Mutating a nanobody against a putative phosphohydrolase

The target was a putative metal dependent phosphohydrolase from Gammaproteobacteria.

Target sequence: MERIAAHPGNPIGNIVELWEEQEIGVTKEAKLLKVIDRLLPFLHNMTSEGQAWRDNGIHKAQVLNMHQFIEKESPEIFSWFVIQLEYAVEQGWLKA

Starting nanobody sequence: EVQLVESGGGLVQAGGSLRLSCVASGITLEGSHNAWYRQPPGNERDWVATIYGSRTAYADSVKGRFTVSRDNAKNTLYLQMNSLEPEDTATYYCWDDKAKIWGQGTLVTVSS

Backbone model:
């Protein structure tokens, strides 16, 4: 778990972020857990050299669309994610 | 204080070009994920482009027309926008992942 593992533990501990979550009625911890849960299949593919993606002819756009909701939930994770997608394309794991 | 300040927005005709700048102070952009987002009037914020080191990523709607770059000596993020379309009309924001901050935005209006 390269760059994604660096994020899940640290952003949640910020007291200011928790206060903001209370103000909008949705906790950032709940949103972060949802993001991480949805990223597990992506991480499996990254660590298996894109086996399932290659076997099924998956395009970058398909993976991006499946994870687009992260854009609003965590710009931090989304920034990392889109760079990982470009890396996967460079490796031939995803079609451009 | 830590801040990002966008500039370079304005009114441009379709087919035209603009270059946006985002100057950082209080933080160093080098080594961070930096991104451009845009918010069209009355709509949600949309991702445009991200840069990390030498690697860049673009939303499909702007690929081939927009280029993100960073000048580390000037601590400035750029977005070169070519072949602008009316659909590119939006307020453009820069983002720094390390500091987890947004700029205040610069408005781009593309007339047909």
């Amino acid at each position: 778990m390269e760059r994604i593992a660096a994020h899940p533990g640290n952003p949640i501990g910020n007291i200011v972020e928790l206060w903001e979550e209370q103000e909008i009625g949705v906790t950032k911890e709940a949103k972060l857990l949802k993001v991480i849960d949805r990223l597990l299949p992506f991480l499996h593919n990254m660590t298996s050299e894109g086996q399932a993606w290659r076997d099924n002819g998956i395009h970058k756009a398909q993976v991006l669309n499946m994870h687009q909701f992260i854009e609003k939930e965590s710009p931090e994770i989304f920034s990392w994610f889109v760079i990982q997608l470009e890396y996967a394309v460079e490796q031939g794991w995803l079609k451009a | 204080e830590v801040q990002l300040v966008e500039s370079g927005g304005g009114l441009v005709q379709a087919g035209g070009s603009l270059r946006l700048s985002c100057v950082a102070s209080g933080i160093t952009l080098e080594g961070s994920h930096n991104a451009w987002y845009r918010q069209p009037p009355g709509n949600e914020r949309d991702w445009v482009a991200t840069i990390y080191g030498s690697r860049t990523a673009y939303a499909d709607s702007v690929k081939g027309r927009f280029t993100v770059s960073r000048d580390n000596a000037k601590n400035t993020l750029y977005l070169q926008m070519n072949s602008l379309e009316p659909e590119d009309t939006a307020t453009y924001y820069c983002w720094d992942d390390k500091a987890k901050i947004w700029g205040q935005g610069t408005l781009v209006t593309v007339s047909s």

All structures and outcomes described here are a model's predictions, unverified by measurement.

The first design combined A35L, R55H and K100F. In the binder, Ala35 grazed the target's Ser79, Arg55 lay against Ile83 and Tyr87 and formed a salt bridge with Glu90, and Lys100 formed another with Glu76. Together the mutations made for a far worse predicted binder, with no reliable pose. Losing both salt bridges was a plausible cause, though the three effects could not be separated.

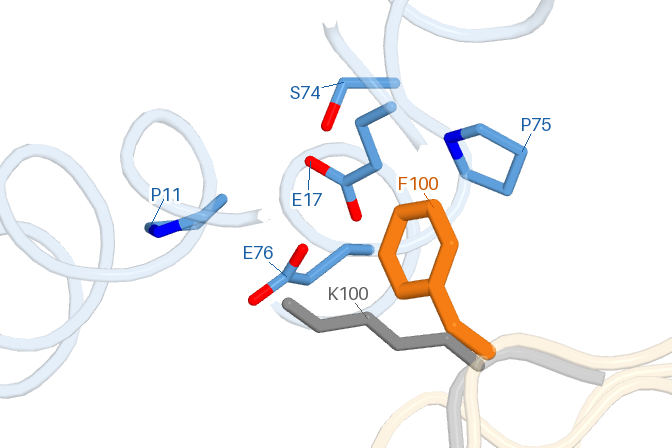
K100F overlaid on the parent pose near target Pro75 and Glu76, with the old side chain gray, the new one orange and target residues blue. Dashes in these pictures mark polar contacts in a single prediction; the discussion ignores those that don't recur across predictions.

The next design carried H33W, Y52R and R55E. His33, in the binder's CDR1 loop, touched target Ser79, Trp80 and Ile83, while Tyr52 and Arg55 in CDR2 also met Ile83. Relative to the parent sequence, the best design so far, predicted affinity was sharply lowered. The model could not place the binder with confidence. A glutamate at position 55 may have repelled target Glu90, among other possible causes.

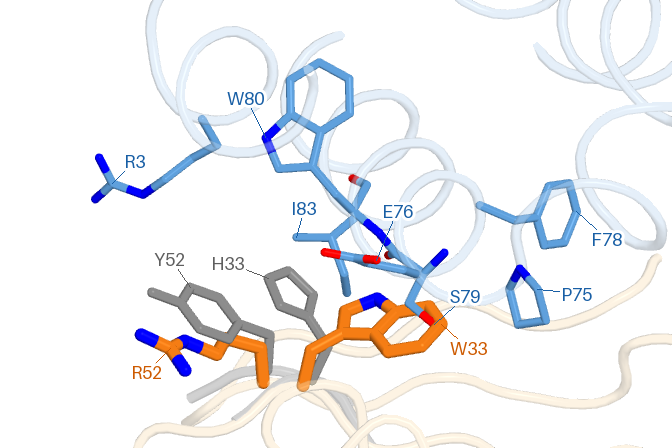
H33W and Y52R on the parent pose, with target Ser79, Trp80 and Ile83.

Y52E, R55Y and D97E changed the same two CDR2 residues along with Asp97 in CDR3, which rested against target Glu76. The combination was a severe setback for predicted binding and left no trustworthy contacts to inspect. Removing a positive charge and adding a negative one probably suited this glutamate-rich surface poorly.

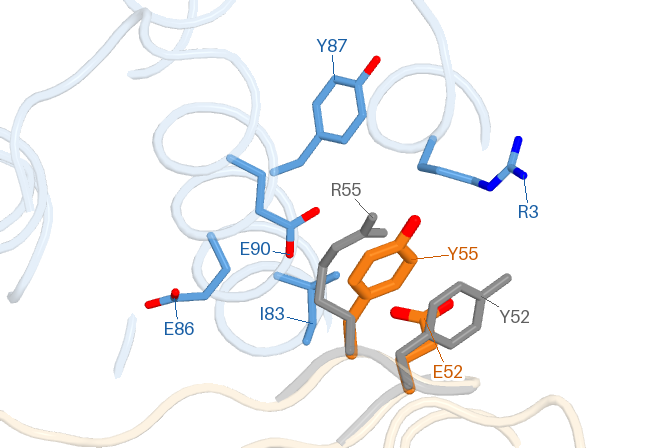
R55Y and Y52E on the parent pose, with target Ile83, Tyr87 and Glu90.

R55I, D97N and K100Y replaced the binder's partner for target Glu90 and two of its contacts with Glu76. This variant was expected to bind much less tightly than the parent sequence. No convincing complex emerged. Neither isoleucine nor tyrosine could preserve the old salt bridges, which may have masked any effect of neutralizing Asp97.

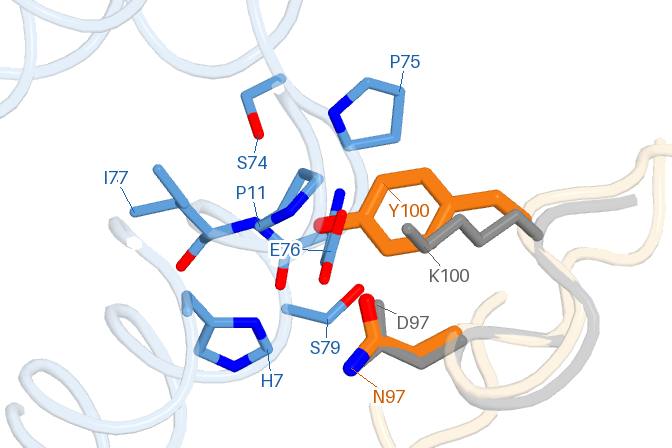
K100Y and D97N on the parent pose, near target Pro75 and Glu76.

T50Y was tried alone. The binder's Thr50, in CDR2, sat against Ser79, Val82 and Ile83 on a target helix. The mutation produced a large loss in computed binding, and the pose became uncertain. Threonine is compact, and a tyrosine ring probably needed more room than the helix allowed.

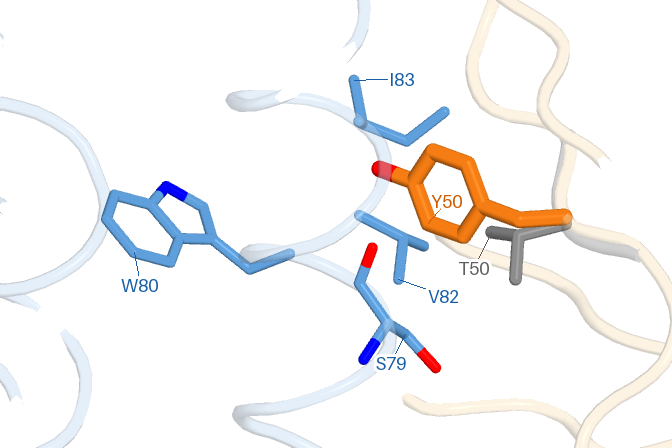
T50Y on the parent pose, facing target Ser79, Val82 and Ile83.

Y52D exchanged the binder ring that leaned on target Ile83 for a short, acidic side chain. It made for a much worse binder in the prediction, with no dependable pose. A charged group is costly to strip of water, and a hydrocarbon neighbor such as isoleucine offers nothing in return, which may explain the loss.

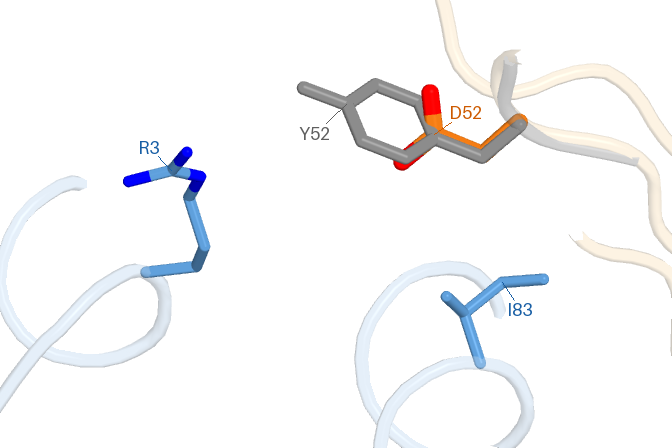
Y52D on the parent pose, with target Arg3 and Ile83.

R55V, T56K and A57K altered a continuous stretch of CDR2. Beside Arg55 and its bridge to target Glu90, the binder's Thr56 brushed Ile83 and Glu86, and Ala57 sat against Val82 and Glu86. Modelled affinity fell far below that of the parent sequence, and the binding geometry was unresolved. Extra positive charge was evidently not enough, perhaps because the bridge was gone or because lysine crowded the alanine's site.

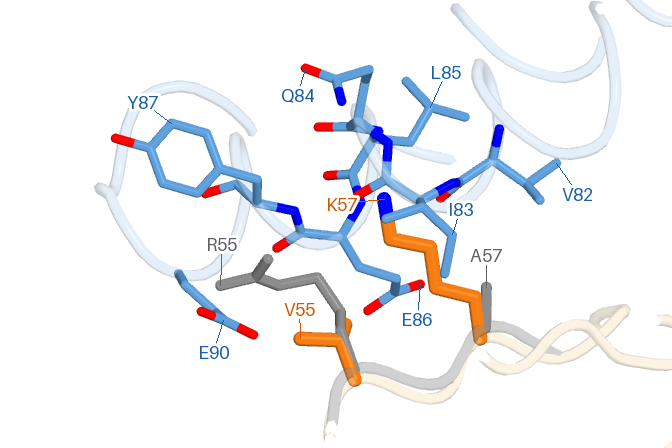
A57K and R55V on the parent pose, with target Val82, Glu86 and Glu90.

I51V, Y52K and R55S all changed binder residues around target Ile83, which Ile51 touched only lightly and the other two more fully. The set was a major setback for computed binding. Without a credible pose, the reason could only be inferred: the design put a charge near a hydrophobic residue and again gave up the bridge to target Glu90.

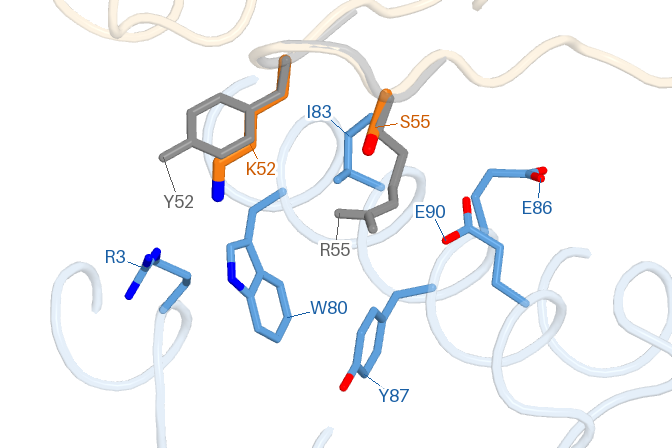
R55S and Y52K on the parent pose, near target Ile83, Tyr87 and Glu90.

Y52A cut the binder's ring beside target Ile83 down to a methyl group. The variant was predicted to bind about as well as the parent sequence, which was retained. Ala52 still met Ile83, although the binder's His33 lost its contact with target Trp80. The ring therefore seemed dispensable, suggesting that Y52D had suffered from the aspartate it introduced.

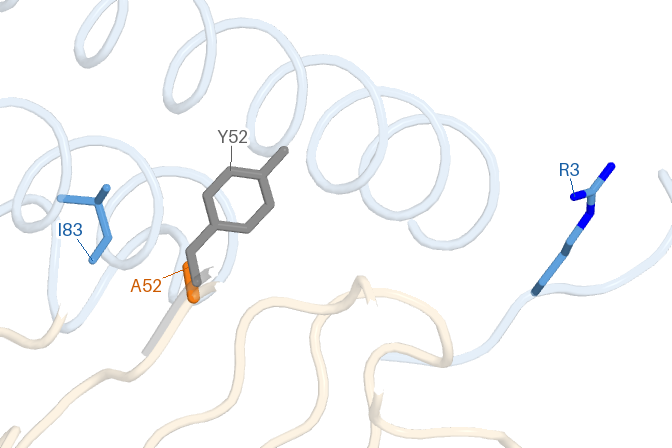
Y52A with target Arg3 and Ile83.

D97A removed the carboxylate from the CDR3 residue lying against target Glu76. It produced a gain in predicted binding, and this design became the parent sequence. Ala97 kept the contact with Glu76, and elsewhere the binder's framework residue Asp46 gained a salt bridge with target Lys72. The likely benefit was relief of repulsion between neighboring acids, possibly helped by the new bridge. Earlier mutations at position 97 had come bundled with others, so only this design showed the effect of changing that position alone.

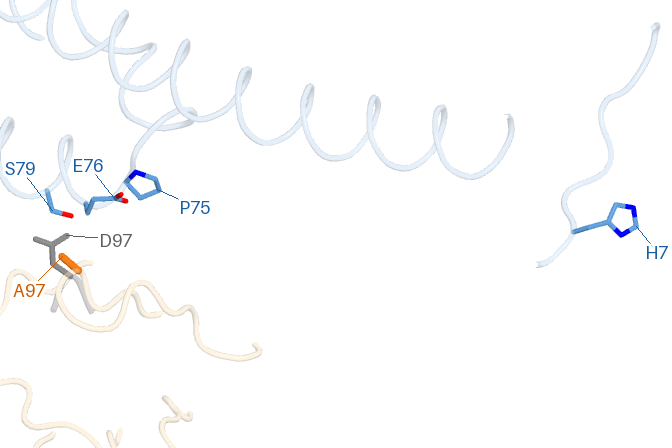
D97A beside target Pro75, Glu76 and Ser79.

With D97A in place, T56I changed a binder residue that only skimmed target Ile83 and Glu86. It made for an essentially unchanged binder in the model and was not kept. Ile56 remained just as peripheral, while the binder's Arg55 added packing against target Glu90. Position 56 probably lay too far toward the edge for extra hydrophobic surface to matter.

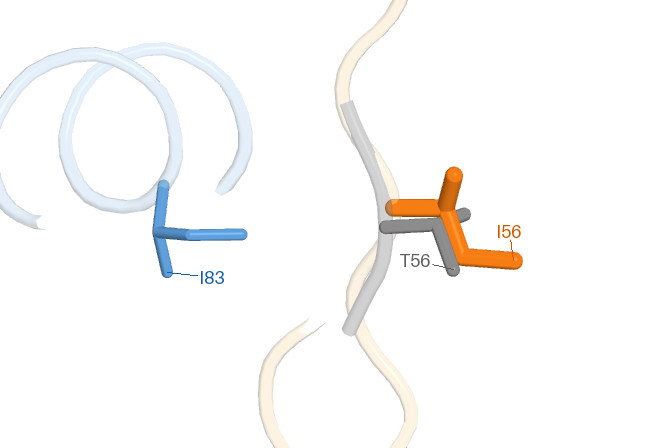
T56I near target Ile83.

T50W placed the largest side chain where the binder's threonine met target Ser79, Val82 and Ile83. Relative to the parent sequence, predicted affinity was greatly lowered, and no pose could be trusted. As with tyrosine, the simplest reading was that a bulky ring did not fit against the helix.

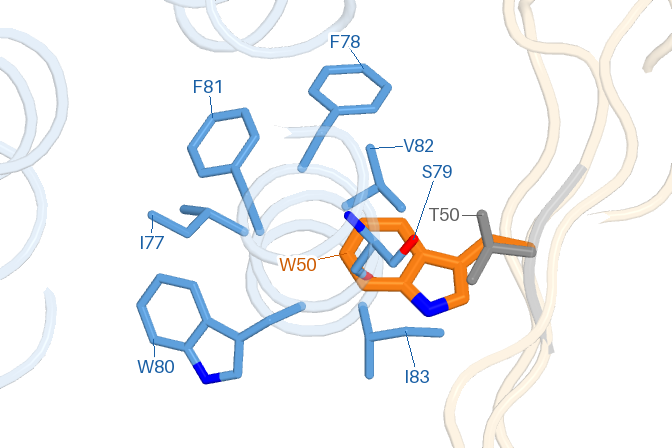
T50W on the parent pose, with target Ser79, Val82 and Ile83.

Y52G removed altogether a binder side chain that rested on target Ile83. It was a neutral change for predicted binding, and the parent sequence stayed. Gly52 made only glancing contact with Ile83. The binder's His33 lost touch with target Trp80, while its Arg55 gained packing against Glu90. Like alanine, glycine suggested that the ring contributed little overall.

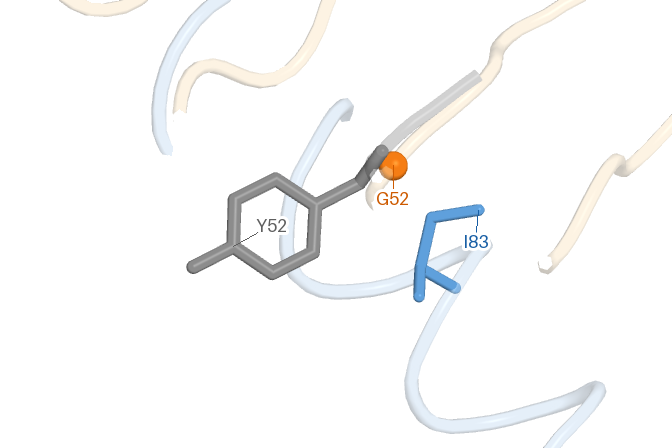
Y52G beside target Ile83.

T50S, I51V and Y52H came together in CDR2. All three original residues bordered target Ile83, Ile51 only just, and Thr50 also touched Ser79 and Val82. The variant was expected to bind far less tightly than the parent sequence, and the model found no reliable placement. Serine may have sacrificed useful packing by threonine's methyl group, or histidine may have been too polar beside Ile83. None of these mutations was tested alone.

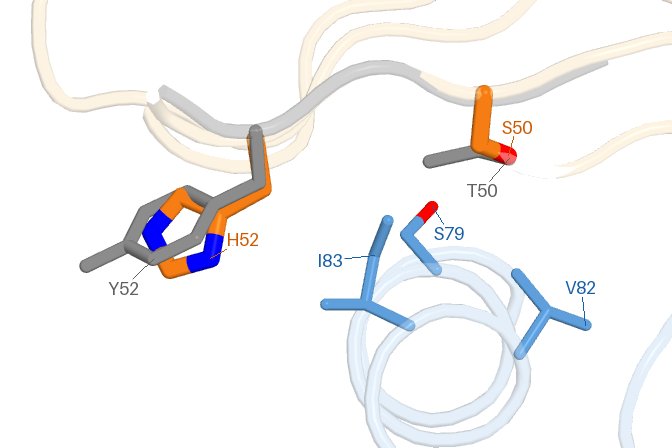
T50S and Y52H on the parent pose, facing target Ser79, Val82 and Ile83.

Y52F took only the hydroxyl from the binder's ring at target Ile83. It produced no net change in computed binding and was not carried forward. Phe52 lay against Ile83 as tyrosine had, so the hydroxyl appeared to add little.

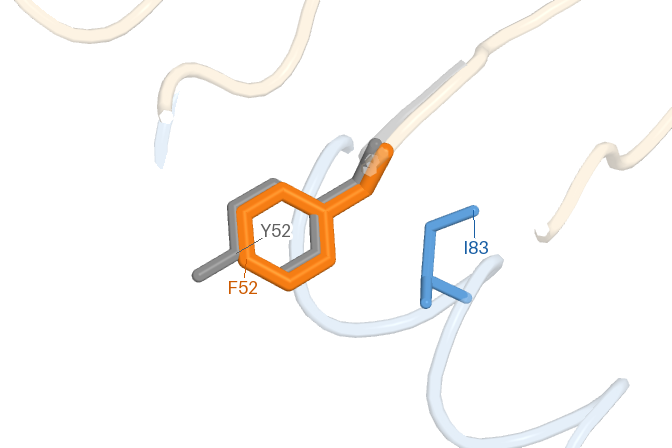
Y52F next to target Ile83.

R55F changed the binder's arginine by itself. In the parent sequence, Arg55 ran along target Ile83, Glu86 and Tyr87 and paired with Glu90. The mutation made for a far worse predicted binder. Phe55 still touched Ile83 and Tyr87, but the salt bridge was gone. Farther away, binder Glu44 lost its contact with target Lys72, and binder Trp95 lost its hydrogen bond to Ser79. Hydrophobic packing apparently could not replace the charge pair, consistent with the poor showing of every design that removed Arg55.

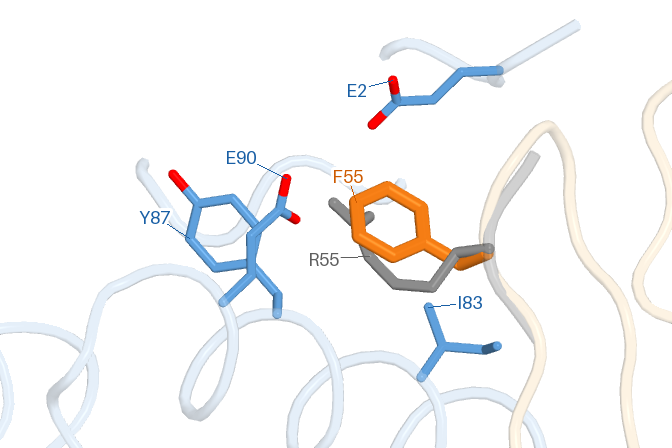
R55F near target Ile83, Tyr87 and Glu90, with the parent binder overlaid on the new pose.

Another design combined H33Y, Y52G and W95M. The binder's His33 touched target Ser79, Trp80 and Ile83, its Tyr52 met Ile83, and its Trp95 in CDR3 lay against Pro75 and Glu76 while hydrogen bonding to Ser79. Relative to the parent sequence, predicted affinity was raised, and all three mutations were kept. Tyr33 preserved the histidine's contacts and added a hydrogen bond to target Gln84. Gly52 only grazed Ile83, and Met95 retained just the Pro75 contact. Elsewhere, binder Tyr37 gained packing against target Pro75, as did Arg55 against Glu90. Tyrosine's longer reach may have helped, and flexible methionine may have let the surfaces settle together. Y52G alone had been neutral, but the gain could not be assigned to any one mutation.

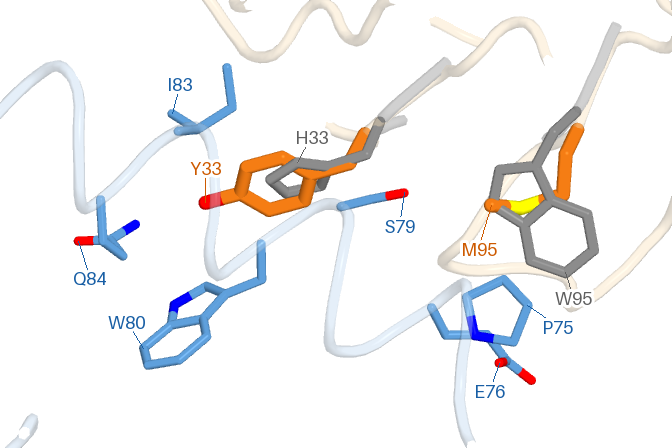
H33Y and W95M with target Pro75, Ser79, Trp80 and Gln84.

That design, carrying H33Y, Y52G, W95M and D97A, was the best overall. It was predicted to bind far better than the starting nanobody, although confidence in its modelled interface was only moderate.

Final sequence: EVQLVESGGGLVQAGGSLRLSCVASGITLEGSYNAWYRQPPGNERDWVATIGGSRTAYADSVKGRFTVSRDNAKNTLYLQMNSLEPEDTATYYCMDAKAKIWGQGTLVTVSS

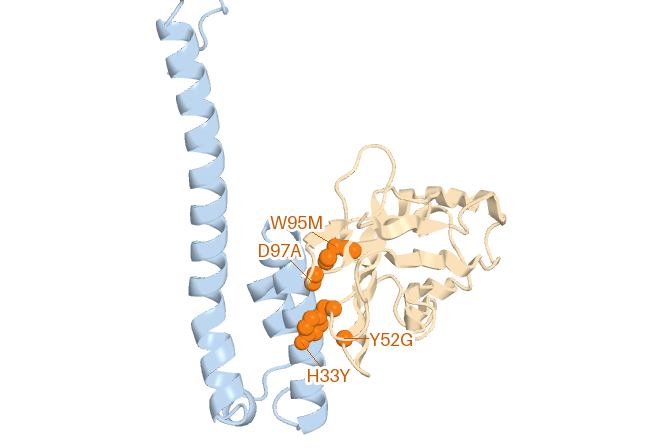
The final complex, with the target pale blue, the binder pale orange and side chains that differ from the start as orange spheres.

The predictions favored a binder that covered the target's helical surface from Glu71 to Glu90. In CDR2, they favored arginine at position 55 to pair with target Glu90 and a compact threonine at 50 against Ser79, Val82 and Ile83. Binder position 52 accepted glycine, alanine, phenylalanine or tyrosine. Beside target Glu76, a small, neutral alanine at 97 did better than aspartate. Tyrosine at 33, reaching target Gln84, and methionine at 95, against Pro75, were favored as a set with Gly52.

The binder's framework also carried much of the modelled interface, though these residues were never varied: Trp47 lay against target Glu71, Phe78 and Val82, Tyr37 and Trp102 met Pro75, and Glu44 and Asp46 paired with Lys72. Binder Ala57 and Lys100 stayed in contact too, but were changed only alongside Arg55, so their own requirements remained open. The predictions argued most clearly against replacing Arg55, placing a large aromatic residue at 50, or putting aspartate, and possibly any charged side chain, at 52.